Designing a minibinder for Q8LAR0

The target is the protein with UniProt accession Q8LAR0, or possibly one domain of it, with this sequence: FNDGLLPNGDFELGPRHSDMKGTQVINITAIPNWELSGFVEYIPSGHKQGDMILVVPKGAFAVRLGNEASIKQKISVKKGSYYSITFSAARTCAQDERLNVSVAPHHAVMPIQTVYSSSGWDLYSWAFKAQSDYADIVIHNPGVEEDPACGPLIDGVAMRALFPPRPTNKNILKNGGFEEGPWVLPNISSGVLIPPNSIDDHSPLPGWMVESLKAVKYIDSDHFSVPQGRRAVELVAGKESAVAQVVRTIPGKTYVLSFSVGDASNACAGSMIVEAFAGKDTIKVPYESKGKGGFKRSSLRFVAVSSRTRVMFYSTFYAMRNDDFSSLCGPVIDDVKLLSARRP

Its site combines strands and loops, and faces two helices of a 92-residue minibinder that starts as: SKVTIRIEITVPDPETAEKIAEELKEFIEWLAELLGLEVEIEVEVRGDTVIVTIKIKGDPEEVEYLVKLLEWWLEELAKKLGGRVEVEVERE

Co-folded model of the target and the binder:
Amino acid sequence: FNDGLLPNGDFELGPRHSDMKGTQVINITAIPNWELSGFVEYIPSGHKQGDMILVVPKGAFAVRLGNEASIKQKISVKKGSYYSITFSAARTCAQDERLNVSVAPHHAVMPIQTVYSSSGWDLYSWAFKAQSDYADIVIHNPGVEEDPACGPLIDGVAMRALFPPRPTNKNILKNGGFEEGPWVLPNISSGVLIPPNSIDDHSPLPGWMVESLKAVKYIDSDHFSVPQGRRAVELVAGKESAVAQVVRTIPGKTYVLSFSVGDASNACAGSMIVEAFAGKDTIKVPYESKGKGGFKRSSLRFVAVSSRTRVMFYSTFYAMRNDDFSSLCGPVIDDVKLLSARRP
Amino acid sequence: SKVTIRIEITVPDPETAEKIAEELKEFIEWLAELLGLEVEIEVEVRGDTVIVTIKIKGDPEEVEYLVKLLEWWLEELAKKLGGRVEVEVERE
């Protein structure tokens, strides 16, 4: 497997006319590289259905998963290796839409009710550990609505091999720069949602758990301002947003947790506060954002009381971008280091 | 509204050109049916090059939508196939 879009992951290779009734795909193998089930539609961007106009985020076509519909692709993987899946999705109906993403025996249900980006399309991610030399990737709408066509749009299905993060000689915190994470689609500037409640070995952000009830965003330096390197995390989970890592420490030893707090240059203005924790020790870091990029460095010195110390970053900043008044935004964290101190 | 689109797609080999010609004609017929448009499609394969001429007639909004969709889609298709595409549009 090569990182990036799955074969026909952007759905730009479509079905034959004979396999279509309107937009409905009536042959389960009609979309190249995909096996279909349930009520599936192949949607050209800008297509009108009643008073809706269906616009896709990448390319000219997307797939709509109606009642109990699924798409499936078998991909060669390396057994024991760790992978992330990224895809775009948007709801098309009024109510509780969700998607079940699975590679057996693991799955995750991803609610699509919170809209993070003003387009109505968000990039979702999920991760799995390969149990064999092949992965059957399934995206399924478990919903049943009176209108059988009702269900989410899907586009831009991609996969990336993840490498387990390791601490360095100095920095005992793993993946503190967030450089290891899901595939970022080059032409989509919305960031990638990292889902809540991820187990460590099923997180698309290795080393980190999303401990808020809603997702956080993984952002890239091609589309956003990041404090260091090419990747960062934007804490955008609505009412509260949190990421955490448990690290190995030596009781009685002094450590310094250092990190950057800034904004993504995405018009997210306001008085932000990021709270950093190391065990019971905490610091509140105010950051007055003008939404034009920038960051400041902060640190928390503490003495470990356990062989395991929980490091967490937390924000309750809840705002929309000033340039569209609809996309959720928040403070950025990056360049997280946990170093032992030479003296207290 | 009447529009003529001429598409010239060059791909790495003649077998790919023949496959694309078949796929393009069927796909464009589907889009035209979906949009309620009349199309006349002529496809010629010359070695590694596919030449498609499409005469489109119907509601002006739907004709312009189809033209825009095809321009976008054909650029993506050419990229996936390691080829190139030229599109000329003549509006009446």

On binder helix 1, F27 and W30 cover a patch that includes target Y42, P44 and F61. On helix 2, L69, W72 and W73 lie around target G59 and A60. All structures and binding effects here are model predictions, and experiments might show something different.

1. What happens when the starting binder receives E33Q and W72M? Prediction: The predicted effect is positive. On helix 1, Q33 keeps the hydrogen bond to target H17 but loses the packing against it. On helix 2, M72 only grazes target G59 and A60, where tryptophan rests more fully. These lighter contacts do not explain the gain, and neither substitution can be credited alone. Both carry forward.

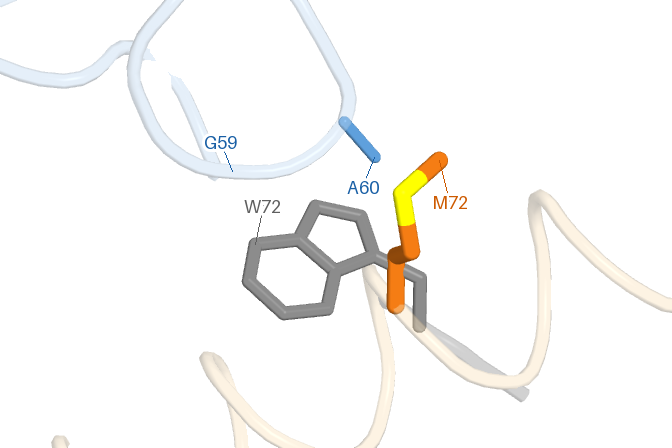
Binder W72M beside target G59 and A60, with the old side chain gray, the new one orange and target residues blue. Throughout, dashed lines are the polar contacts of just the one model drawn; the description keeps to bonds found in a majority of the models.

2. How does W30L in helix 1 affect binding? Prediction: Predicted binding is greatly reduced. Binder W30 lies against target H17, M20, Y42, P44 and F61 and hydrogen-bonds to the G22 backbone. With leucine, the binder cannot be placed reliably, probably because this smaller side chain offers neither the broad ring nor its hydrogen-bond donor. W30 stays.

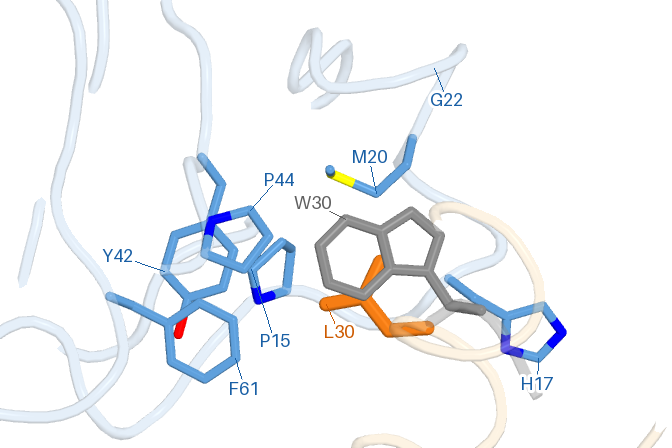
Binder W30L among target P15, H17, M20, G22, Y42, P44 and F61.

3. What does Q33D do to the best design so far? Prediction: This design is expected to be a stronger binder. The shorter, negatively charged aspartate gives up glutamine's hydrogen bond and hardly reaches target H17, so the contacts leave the improvement unexplained. D33 is kept.

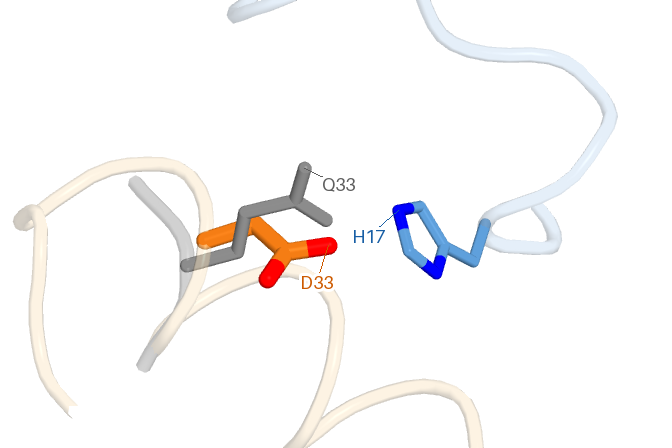
Binder Q33D next to target H17.

4. What follows from pairing D33E with E76D? Prediction: The predicted effect is negative. Binder E33 hydrogen-bonds to target H17. On helix 2, E76 forms a salt bridge with target K58 and touches G59, though it sits near acidic D10. Binder D76 loses the bridge and lies near both target D10 and E12. Poorer charge pairing may explain the result, although other contacts shift too. Neither substitution is kept.

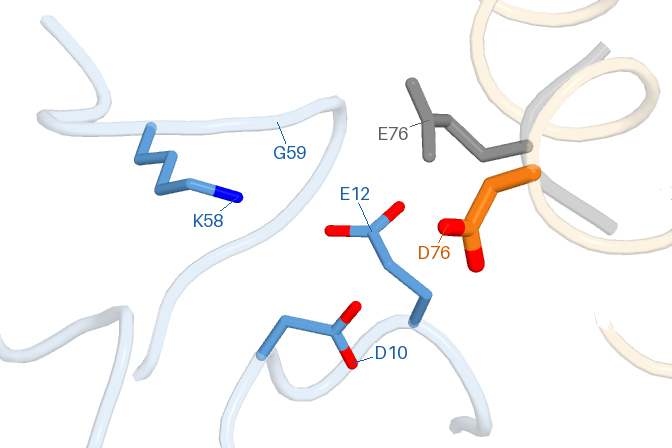
Binder E76D with target D10, E12, K58 and G59.

5. How does a design with D33E and L34M fare? Prediction: It is expected to be a much weaker binder. On helix 1, L34 nestles against target G22, T23, P44 and H47, whereas the new design has no dependable bound arrangement. Branched leucine may fit there better than flexible methionine, though position 33 changes as well. Both substitutions are dropped.

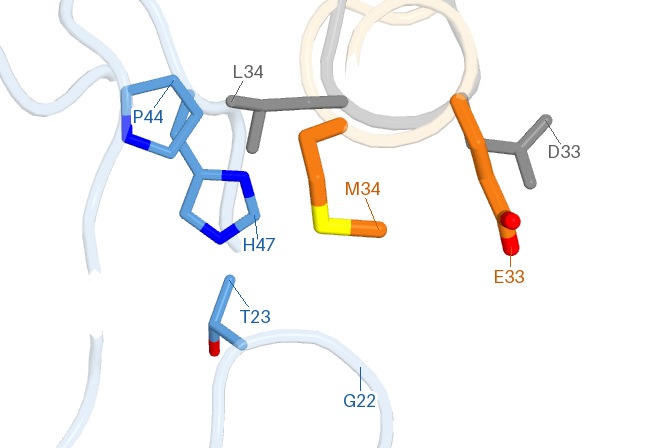
Binder L34M and D33E, with the old binder overlaid on the new pose, near target G22, T23, P44 and H47.

6. What if D33E comes with E62F? Prediction: Predicted binding is reduced. Binder E33 again hydrogen-bonds to target H17, while position 62 on helix 2 makes no lasting target contact with either side chain. Binder Y65 loses a hydrogen bond to the target H47 backbone, and binder L69 loses contact with target P44, suggesting an indirect effect. Design 3 remains the best design so far.

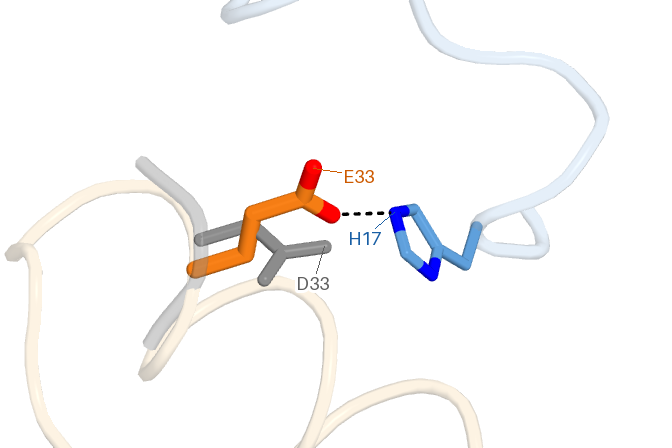
Binder D33E beside target H17.

7. What is the effect of I20W together with D33E? Prediction: Predicted binding is slightly improved. On helix 1, I20 has no steady partner on the target, but the larger tryptophan reaches target L13. Binder E33 hydrogen-bonds to target H17. Either the added nonpolar contact or the bond could contribute, and both substitutions carry forward.

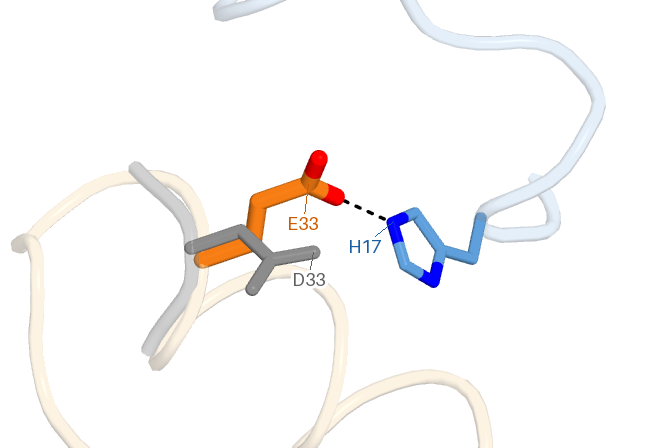
Binder D33E and the target residue H17.

8. How do W20I and L77F change the best design so far? Prediction: A weaker binder is expected. On helix 2, F77 presses against target L13, which leucine only brushes. Meanwhile binder position 20 lets go of L13, and binder Y65 stops packing against target S45. The new contact apparently does not make up for the losses, and neither substitution is kept.

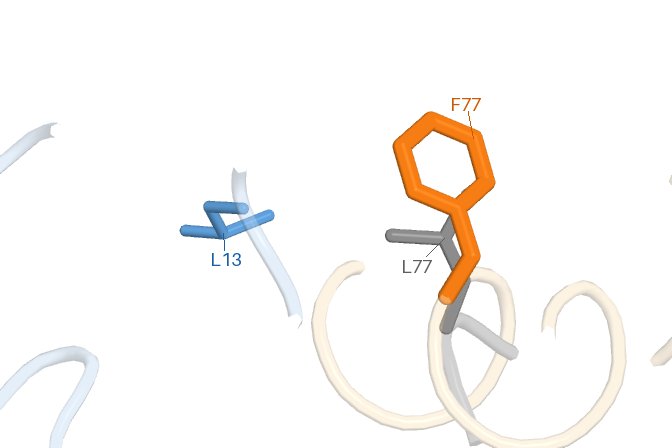
Binder L77F next to target L13.

9. What about W20I combined with M72F? Prediction: The predicted effect is strongly negative. Beforehand, binder W20 touches target L13, and binder M72 rests on target G59 and A60. Afterward, the binder's placement is uncertain. A rigid ring may suit this loop less well than pliable methionine, but the design does not separate the two substitutions. Both are discarded.

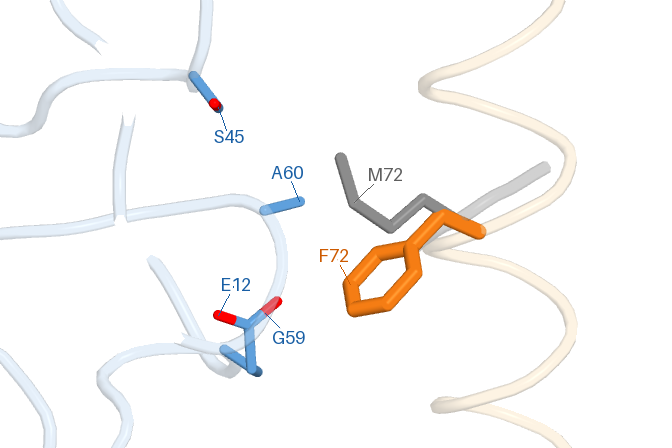
Binder M72F with target E12, S45, G59 and A60.

10. What results from W20I with L31F? Prediction: Predicted binding is improved. Binder position 20 loses target L13, and F31 on helix 1 keeps leucine's contact with target P44 but not with F61. Nearby, binder E26 and Y65 gain hydrogen bonds to the target backbone at H17 and P44, respectively, and binder W30 reaches target T23. These gains may outweigh some lost packing at binder F27, W30 and L34. Both substitutions are kept.

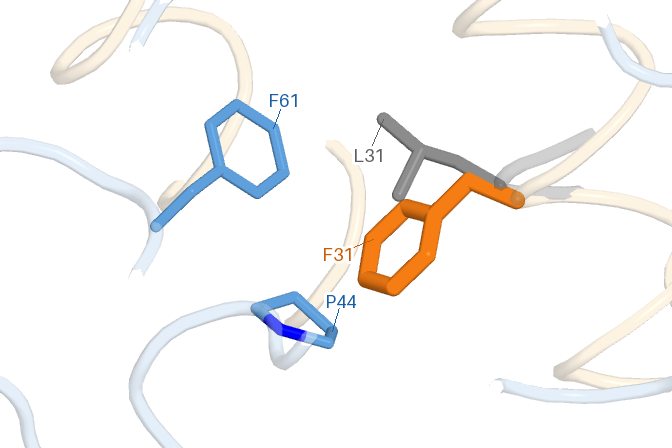
Binder L31F beside target P44 and F61.

11. How does the binder respond to F31L and L69M? Prediction: Predicted binding is greatly reduced. Binder L31 still touches target P44, and M69 on helix 2 adds target F61 to leucine's contacts with P44, S45 and A60. However, both backbone hydrogen bonds gained in design 10 disappear. The extra packing may come at the cost of how the helices sit. Neither substitution carries forward.

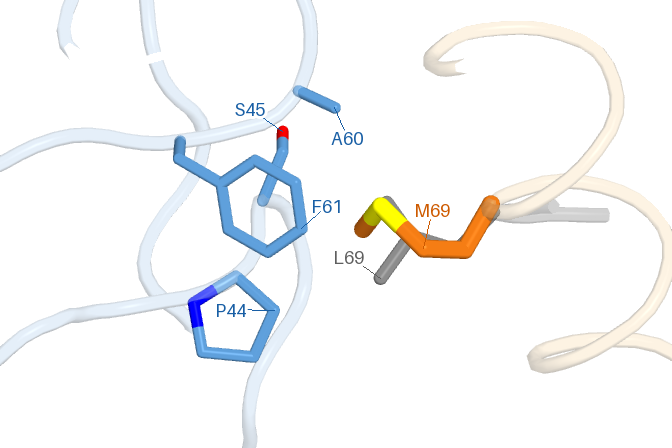
Binder L69M among target P44, S45, A60 and F61.

12. What happens with F27M and F31L together? Prediction: The predicted effect is slightly positive. On helix 1, F27 touches only target F61, whereas M27 reaches G14, Y42 and F61. Binder L31 contacts target F61 as well as P44. A flexible side chain beside a smaller neighbor may follow this aromatic surface more closely. The pair is kept.

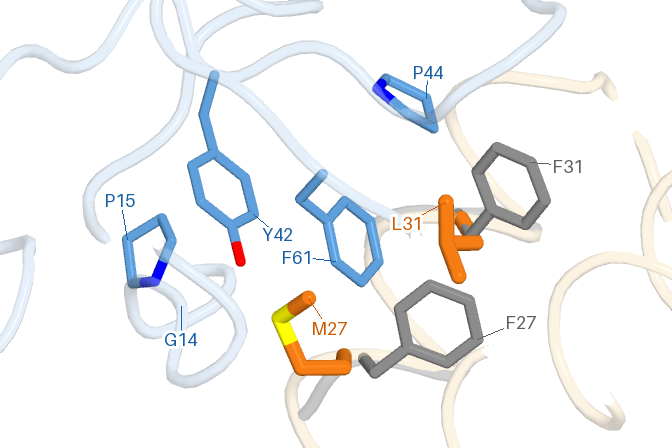
Binder F27M and F31L with target G14, P15, Y42, P44 and F61.

13. What does G83A, in a binder loop, do? Prediction: Predicted binding is essentially unchanged. Neither glycine nor alanine holds a contact with the target, which probably explains why the added methyl group matters little. Binder E76 comes close to target D10 and E12, with no clear net effect. G83 stays.

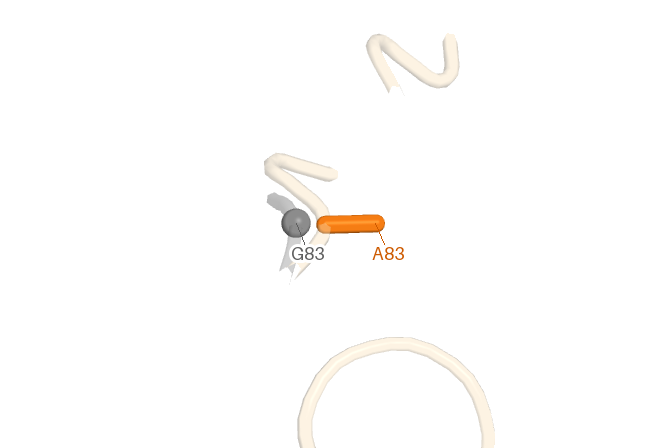
Binder G83A, with no target residue near enough to be drawn.

14. How does a design with M27F and K68E compare? Prediction: It is expected to be a far weaker binder. Binder F27 retains target Y42 and F61 but loses G14, while position 68 on helix 2 has no steady target contact before or after. Binder E26 loses its packing against target R16 and its bond to the H17 backbone, and binder W30 loses target T23. The ring, the charge reversal or both could be responsible, and neither is kept.

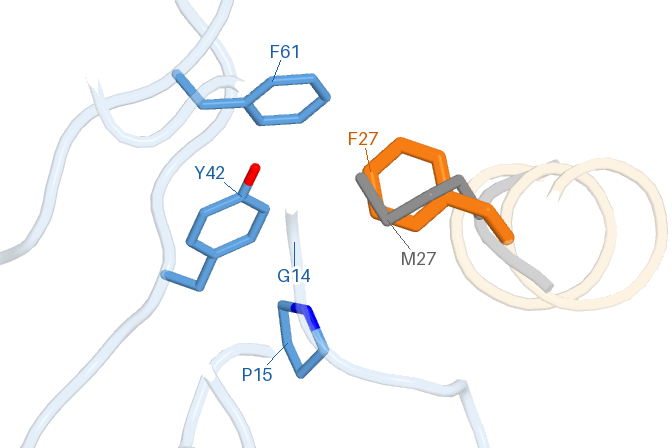
Binder M27F near target G14, P15, Y42 and F61.

The best overall is design 12, which is expected to be a far stronger binder than the start while differing from it only by F27M and W72M: SKVTIRIEITVPDPETAEKIAEELKEMIEWLAELLGLEVEIEVEVRGDTVIVTIKIKGDPEEVEYLVKLLEMWLEELAKKLGGRVEVEVERE

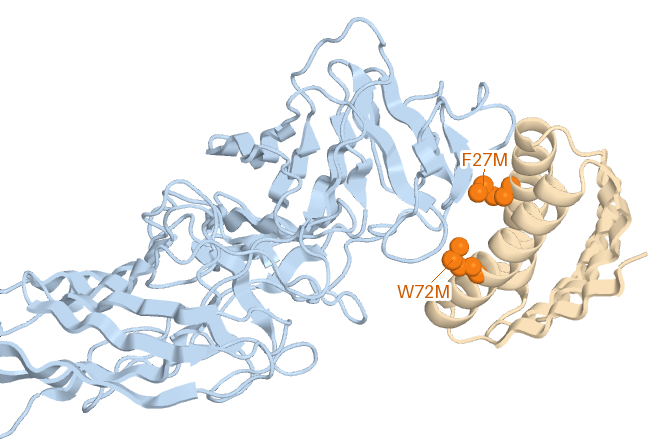
The whole final complex, with the target pale blue, the binder pale orange and the side chains that differ from the start as orange spheres.

For this target, the predictions favor a nonpolar core built around binder W30, whose ring spans the site and donates a hydrogen bond to the target G22 backbone. Beside it, they favor flexible methionine at binder position 27, against target G14, Y42 and F61, and leucines at 31, 34 and 69 around target P44. Position 31 also accepts phenylalanine. Binder M72 and W73 cover the target stretch from G59 to F61.

Around that core, the favored design uses polar side chains. Binder E23, E26 and Y65 hydrogen-bond to the target backbone, while binder E76 and K80 pair with target K58 and D10, respectively. A hydrogen bond from binder position 33 appears dispensable.

The predictions argue most directly against shrinking W30 to leucine. Designs containing L34M, E62F, K68E, L69M, M72F, E76D or L77F also have reduced predicted binding, so these call for caution, although each comes with a second substitution.